The target is a type II secretion system F family protein from Bacteria, possibly one domain of it, and the binder is a nanobody.

Target sequence: MPTYEYHAIRAEGDDEKSFIGGVVVAQSRKDAKEKLRGRGLKATMLRQAKGMVGLLRWFEADIR

Starting nanobody, the first baseline: QVQLQESGGGTVQPGGSLKLSCSAAPELLNSDVRLGWFRQAPGQEREFVAGIRWSSGSTYYADSVKGRFTISRDNAMNAVYLQMNSVKAEDTAVYYCAAIQPLGSSSDIILPIYWGQGTQVTVSS

Predicted structure:
Amino acid sequence: MPTYEYHAIRAEGDDEKSFIGGVVVAQSRKDAKEKLRGRGLKATMLRQAKGMVGLLRWFEADIR
Amino acid sequence: QVQLQESGGGTVQPGGSLKLSCSAAPELLNSDVRLGWFRQAPGQEREFVAGIRWSSGSTYYADSVKGRFTISRDNAMNAVYLQMNSVKAEDTAVYYCAAIQPLGSSSDIILPIYWGQGTQVTVSS
């Protein structure tokens, strides 16, 4: 499943929006936007990111 | 206000060693935070290098650096370190400290990341 690097703002935030960046696992760019929206985040940038495989592996290993 | 600040970058010869430091704002250091190092070479995507779970000290490494790099923490100094040994030309990059605050369920992986400004490491003979 693809990994996206994102930039986002709080959907219910004011005009002084804090930049919130990170990584989301999603099937498509549209799916990534929907997942972020479900957590109150409005995506302002999405980029498929191949360099984040190690981070994903760490997160998966850590939850065991 | 600066939440993460890297230092220790510089020029190092192939086969040499260098130690990077990252100072973290105390408000980032909760029981769930993971701290890590990422790097970005010119023309490349930013990639994961190493991580440490702040609460337990457990560590994780990208395959490309296993056995050569060591991540560690200092609870008293609110700091994480990356000891880089046996460096290679391919290690030349801007190195970023990051704080990862996982969000979501096991079926939805969303990982907010707070980034430092970066520190340059150049491996040159």

Structures and outcomes here are all computed, not measured: each reported effect rests on how a structure prediction model scores the interface.

The first variant carries L to I at position 35, in CDR1. With this replacement applied, binding to the target is presumably maintained, and the baseline stays as it was. L35 makes only marginal contact with the target's W58, and I35 does the same. Exchanging one greasy side chain for another of equal size probably matters little at the edge of the interface.

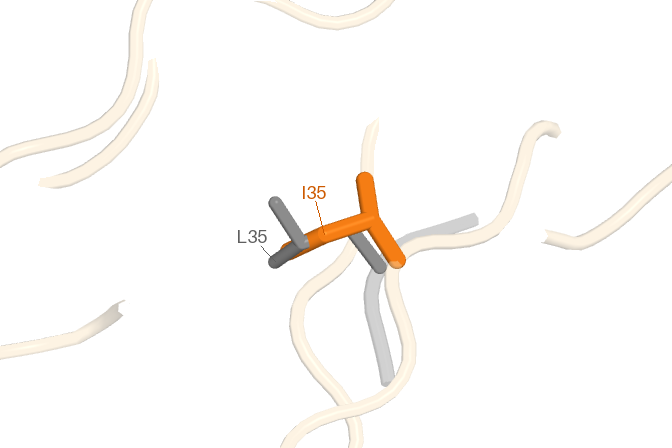
Close-up of L to I at position 35, old side chain in gray and new one in orange; no target residue, which would be blue, is close enough to be drawn. Only one of the repeated predictions is pictured each time, with dashes for its possible hydrogen bonds; only those that persist from model to model count as bonds in the text.

The next variant has I to S at position 113, near the end of CDR3. Introduced into the binder, this replacement gives a predicted affinity that is severely compromised, so I113 is kept. In the baseline, I113 pairs backbone to backbone with the target's G21 and rests its side chain against G22. With S113 the model no longer settles on a reliable arrangement. A small polar side chain likely gives up the hydrophobic contact that helps hold this strand in place.

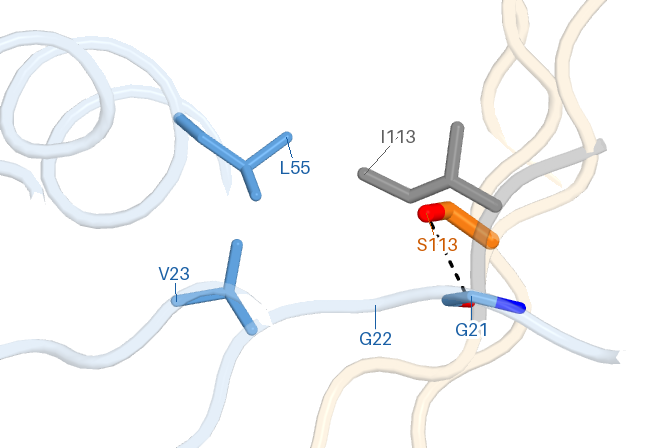
Close-up of I to S at position 113, with the target's G21, G22, V23 and L55.

Now L to F at position 103, in CDR3. Under this replacement, predicted affinity for the target holds steady, and the baseline keeps L103. The leucine lies against the target's R39; the phenylalanine keeps that contact and adds L41. The extra hydrophobic contact brings no predicted gain, and the contacts do not say why.

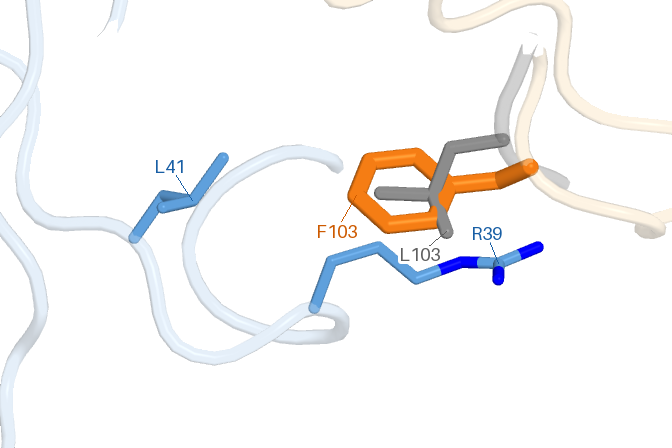
Close-up of L to F at position 103, with the target's R39 and L41.

At position 34, in CDR1, R is replaced by G. With R to G applied, binding is presumably maintained, though the baseline still carries R34. That arginine packs on the target's W58 and D62 and forms a salt bridge with D62. G34 loses all of this except a faint touch on W58. Elsewhere, the binder's S58 gains an H-bond to D62, and its I100 now packs on F59. These new contacts may compensate for the lost charge pair.

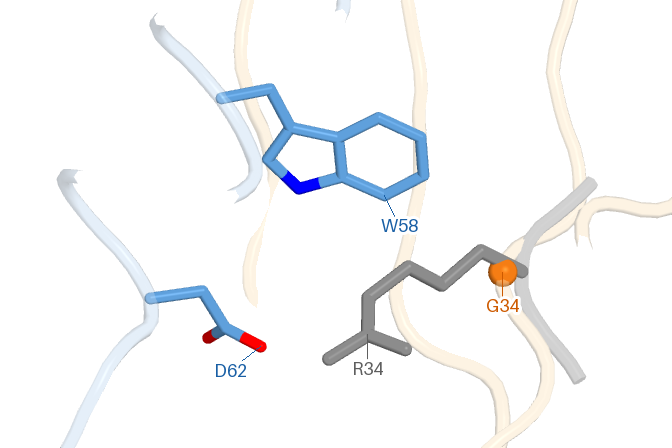
Close-up of R to G at position 34, with the target's W58 and D62.

The following variant swaps Y to I at position 60, in CDR2. Introduced into the binder, the replacement gives a predicted affinity that is compromised, and Y60 stays in the baseline. Y60 packs on the target's R57 and W58, whereas I60 has no dependable placement in the model. Isoleucine is hydrophobic but lacks an aromatic ring, which may be what this spot beside a tryptophan and an arginine needs.

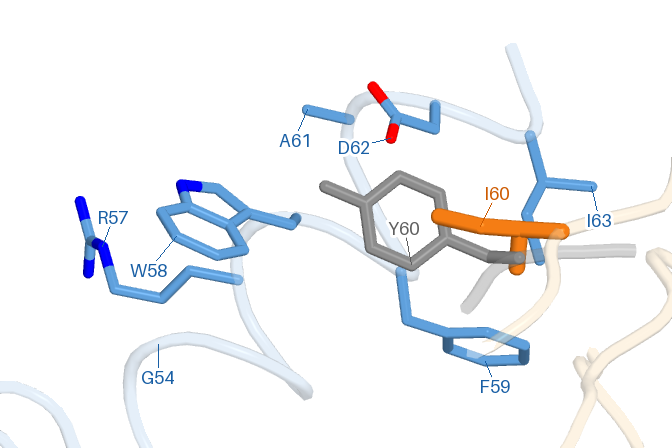
Close-up of Y to I at position 60, with the target's G54, R57, W58, F59, A61, D62 and I63.

Next comes D to F at position 108, in CDR3. Under it, predicted affinity holds steady, and D108 remains in the baseline. D108 packs on the target's K35 and forms a salt bridge with it. F108 gives up that pairing and packs on F59 and I63 instead, while the binder's I100 also gains contact with F59. Hydrophobic contact plausibly makes up for the lost charge pair.

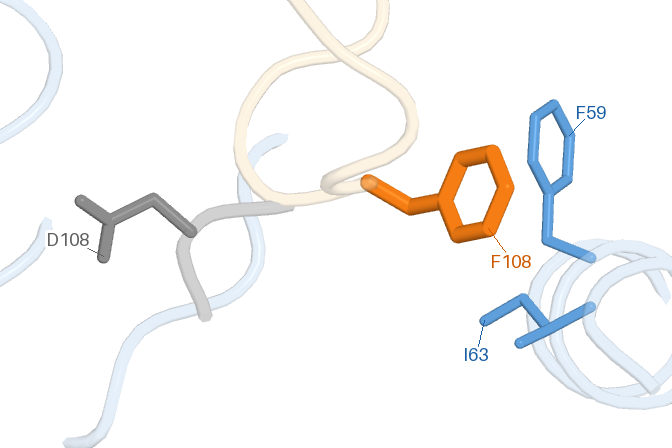
Close-up of D to F at position 108, the old binder laid onto the new pose, with the target's F59 and I63.

One variant combines three replacements: G to Y at position 51 and I to R at position 52, both in CDR2, and L to Y at position 103 in CDR3. With all three applied, binding is presumably much reduced, and none is carried forward. In the baseline, the binder's G51 and I52 only graze the target's W58, and L103 packs on R39. In the variant, none of the three new side chains has a trustworthy position. Large side chains at 51 and 52 may crowd the space near W58, but the trial cannot separate the three effects.

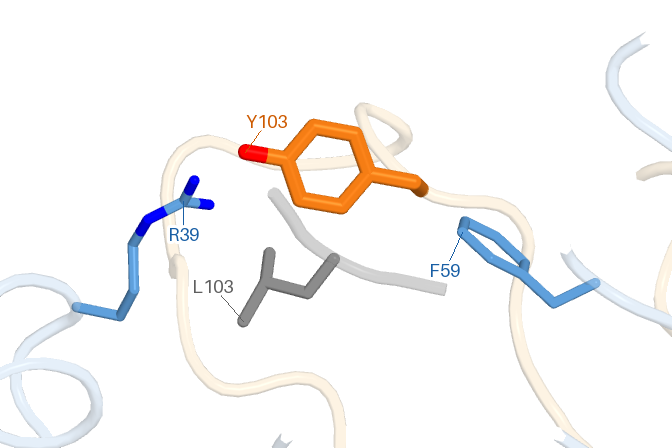
Close-up of L to Y at position 103, the variant laid onto the earlier design's pose, with the target's R39 and F59.

Position 51 is also changed alone, G to V. Introduced into the binder, V51 gives a predicted affinity that is compromised, so the glycine stays. V51 does gain packing on the target's L55 and W58. Meanwhile the binder's E45 loses its H-bonds to the backbone of the target's K50 and G51, and E47 loses its contact with that same target glycine. The added bulk may shift the binder enough to cost more than it gains.

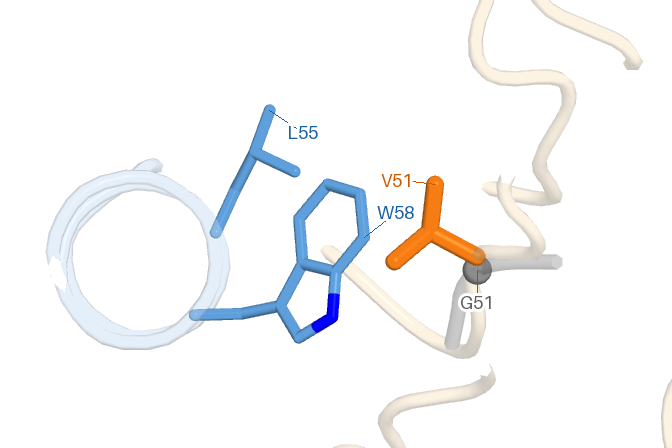
Close-up of G to V at position 51, with the target's L55 and W58.

Another triple follows: I to Y at position 52 and R to H at position 53, both in CDR2, with L to Y at position 111 in CDR3. Under these replacements, predicted affinity for the target goes down, and the baseline takes up none of them. Y52 still only skims W58. H53 loses the salt bridge R53 made with the target's D62. Y111 keeps its backbone pairing with V23 and its packing on F59, but trades L55 for V23. Several contacts appear elsewhere, yet they evidently do not compensate, and the blame cannot be assigned to one edit.

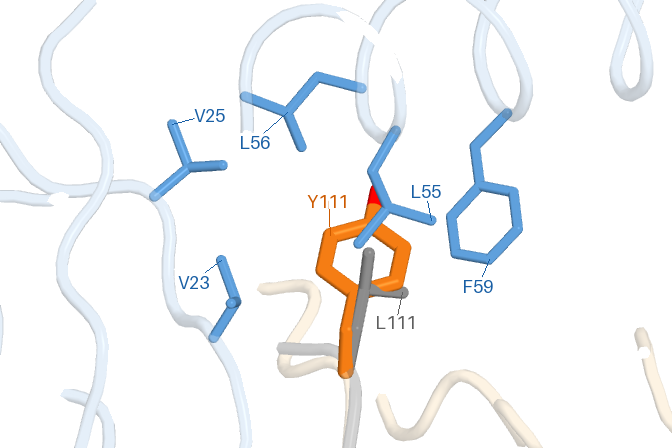
Close-up of L to Y at position 111, with the target's V23, V25, L55, L56 and F59.

At position 100, at the start of CDR3, I becomes Q. With I to Q applied, binding is presumably much reduced, and I100 is retained. The isoleucine lies close to the target's L55 and W58, though its contact there is slight. Q100 has no reliable pose. A polar side chain is probably a poor match for such hydrophobic neighbors.

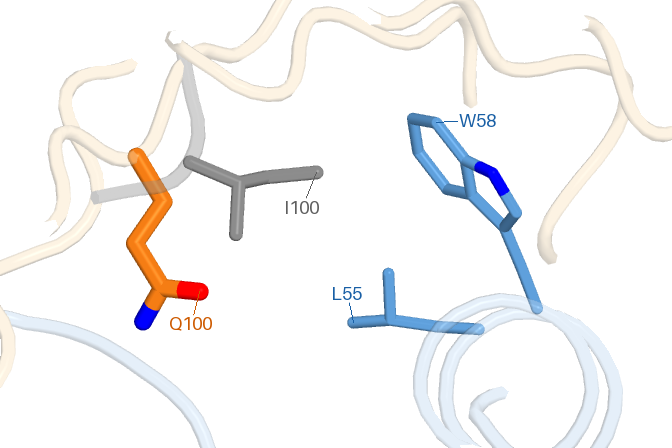
Close-up of I to Q at position 100, the variant laid onto the earlier design's pose, with the target's L55 and W58.

Three replacements now arrive together: R to Y at position 34 in CDR1, and P to R at position 102 and S to P at position 105, both in CDR3. Introduced into the binder, they give a predicted affinity that is improved, and all three join the baseline. Y34 keeps the packing on W58, adds F59, and replaces the salt bridge to D62 with an H-bond. R102 packs on I63 where P102 packed on F59, and P105 touches R39 as lightly as S105 did. I100 also gains packing on F59. An aromatic side chain at 34 seems well suited to W58 and F59, but the gain belongs to the set.

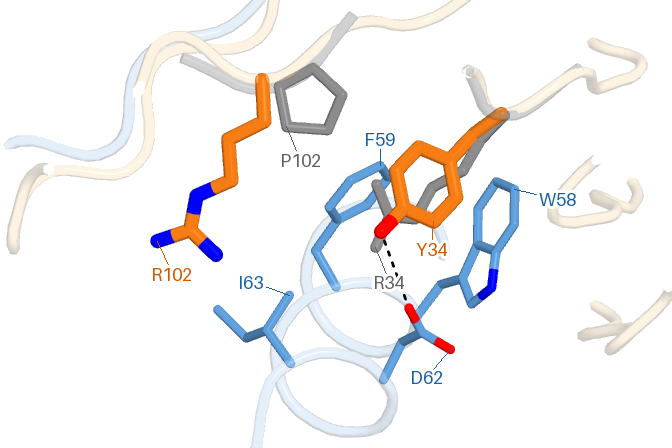
Close-up of R to Y at position 34 and P to R at position 102, with the target's W58, F59, D62 and I63.

On this new baseline, position 100 goes from I to M. Under the replacement, predicted affinity goes down, and I100 stays. I100 now packs on the target's F59; M100 packs on L55 instead, and the binder's R102 loses its contact with I63. Both side chains are hydrophobic, so the difference may lie in shape, with the longer, more flexible methionine fitting less well.

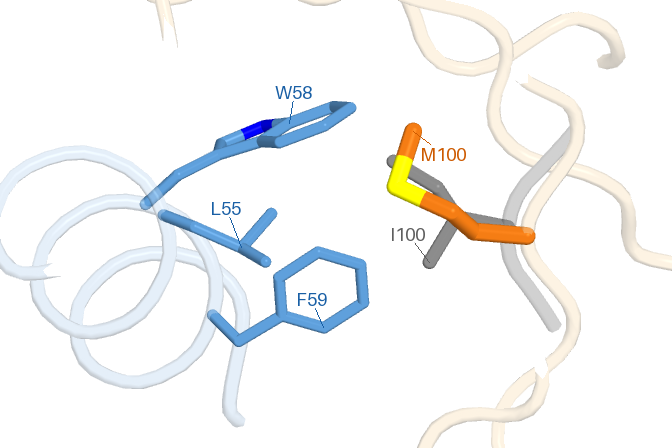
Close-up of I to M at position 100, with the target's L55, W58 and F59.

Next is N to D at position 30, in CDR1. With N to D applied, binding is presumably maintained, and the baseline keeps N30. Neither side chain has a lasting contact with the target, which fits the added negative charge making little difference.

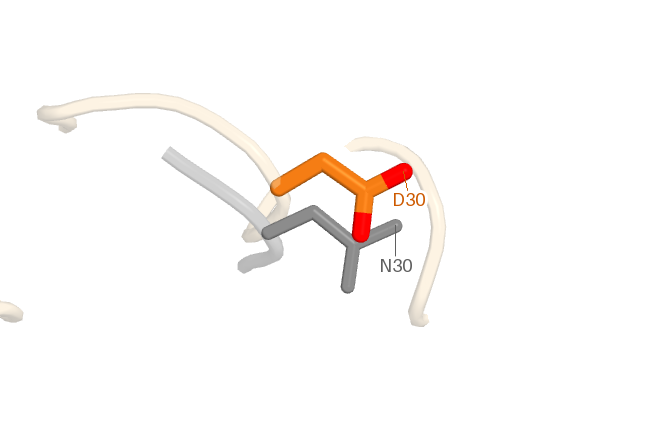
Close-up of N to D at position 30, with no target residue close enough to be drawn.

In CDR3, Q to R at position 101 is tried. Introduced into the binder, it gives a predicted affinity that is improved, and R101 enters the baseline. Neither Q101 nor R101 settles against the target, and no other contact changes, so the contacts do not explain the gain.

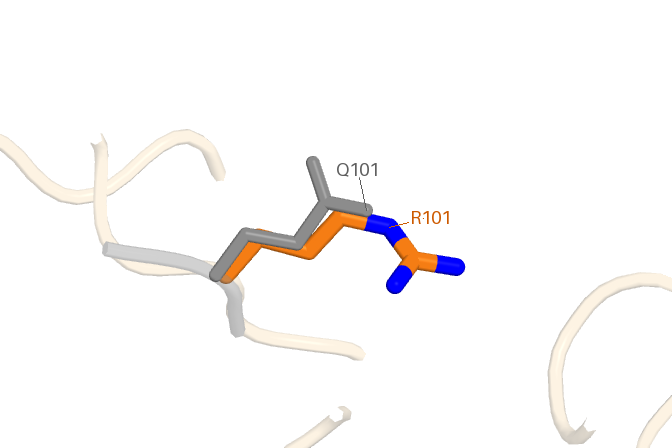
Close-up of Q to R at position 101, with no target residue close enough to be drawn.

Position 112, late in CDR3, changes from P to Q. Under this replacement, predicted affinity for the target goes up, and Q112 is carried forward. P112 only brushes the target's Y6, G21 and G22, while Q112 packs on I20. The backbone of the neighboring L111 also gains an H-bond to Y6. Two contacts with R39 disappear, from the binder's L103 and S106. The new contacts along the target's strands plausibly outweigh them.

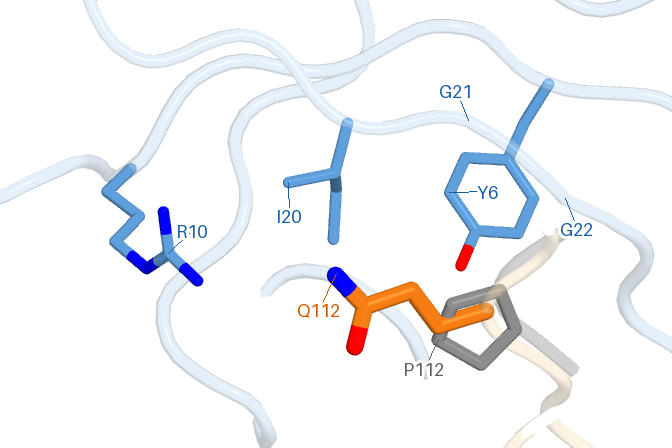
Close-up of P to Q at position 112, with the target's Y6, R10, I20, G21 and G22.

The variant after that puts S in place of L at position 111, in CDR3. With L to S applied, binding is presumably much reduced, so L111 remains. S111 keeps the backbone H-bonds to the target's Y6 and V23, and its side chain adds another to the backbone of V23. What it lacks is the packing of L111 on L55 and F59. D108 also loses its salt bridge with K35. The small polar serine probably cannot replace the leucine's hydrophobic contact.

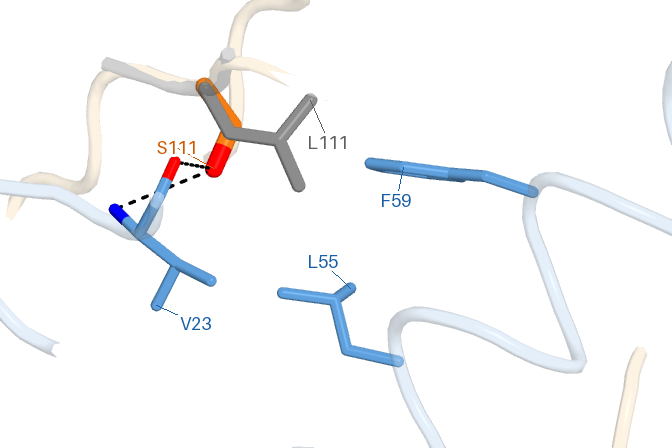
Close-up of L to S at position 111, with the target's V23, L55 and F59.

A further triple has G to H at position 51 and Y to M at position 60, both in CDR2, plus S to N at position 106 in CDR3. Introduced into the binder, these replacements give a predicted affinity that is severely compromised, and all are dropped. H51 packs on the target's W58, but M60 keeps only W58 and loses R57. N106 touches R39 faintly, where S106 touched I63. Elsewhere, E47 loses the target's G51, and R53 its salt bridge with D62. Bulk at 51 and a missing ring at 60 may both contribute, though the trial cannot divide the loss.

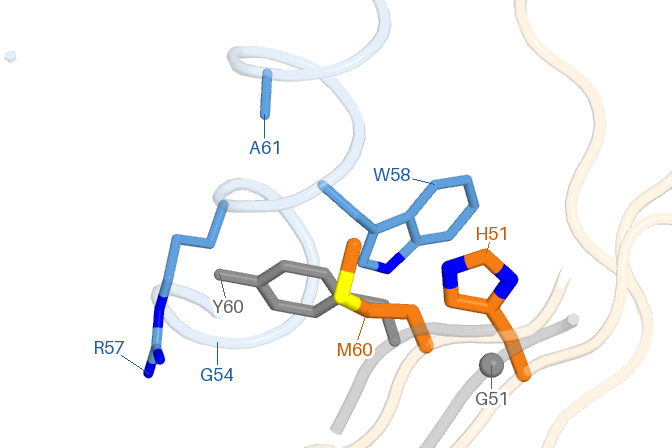
Close-up of Y to M at position 60 and G to H at position 51, with the target's G54, R57, W58 and A61.

Finally, Y to F is tested at position 60. Under it, predicted affinity holds steady, and the baseline keeps Y60. F60 packs on the target's R57 and W58 just as Y60 does. The two differ only by a hydroxyl group, so the ring probably matters more here than the hydroxyl.

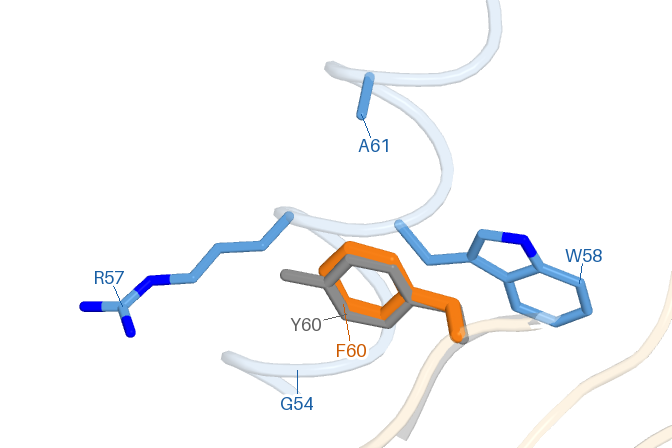
Close-up of Y to F at position 60, with the target's G54, R57, W58 and A61.

The overall best design is therefore the start plus R34Y, Q101R, P102R, S105P and P112Q, and it is predicted to bind far better than the start.

Final sequence: QVQLQESGGGTVQPGGSLKLSCSAAPELLNSDVYLGWFRQAPGQEREFVAGIRWSSGSTYYADSVKGRFTISRDNAMNAVYLQMNSVKAEDTAVYYCAAIRRLGPSSDIILQIYWGQGTQVTVSS

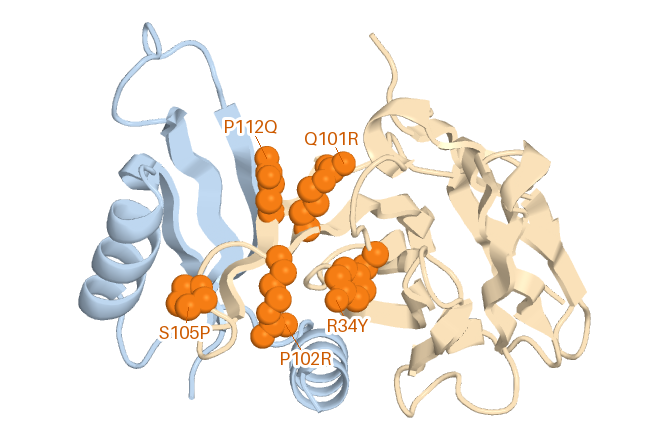
The whole final complex, target in pale blue and binder in pale orange, with the side chains that differ from the start as orange spheres.

What does this target want from a binder? Its surface offers a hydrophobic helix face, centered on L55, W58 and F59, next to strand residues 20 to 25, whose backbone can pair with CDR3. The predictions favor hydrophobic side chains at binder positions 111 and 113, where serine costs a great deal even when backbone H-bonds survive. Position 100 favors isoleucine: methionine is worse and glutamine much worse.

At position 60 the predictions favor an aromatic ring, tyrosine or phenylalanine alike. Position 51 favors glycine; valine alone does harm, and the larger side chains appear only in failing combinations. Position 112 favors glutamine over proline.

Charge pairs look more replaceable. Losing the one from R34 to D62, or the one from D108 to K35, is tolerated when other contacts form. Tyrosine at 34 is promising, but it was tested only alongside R102 and P105. Arginine at 101 helps for reasons the contacts do not show. The main things to avoid are polar side chains in the hydrophobic core of CDR3 and added bulk at position 51.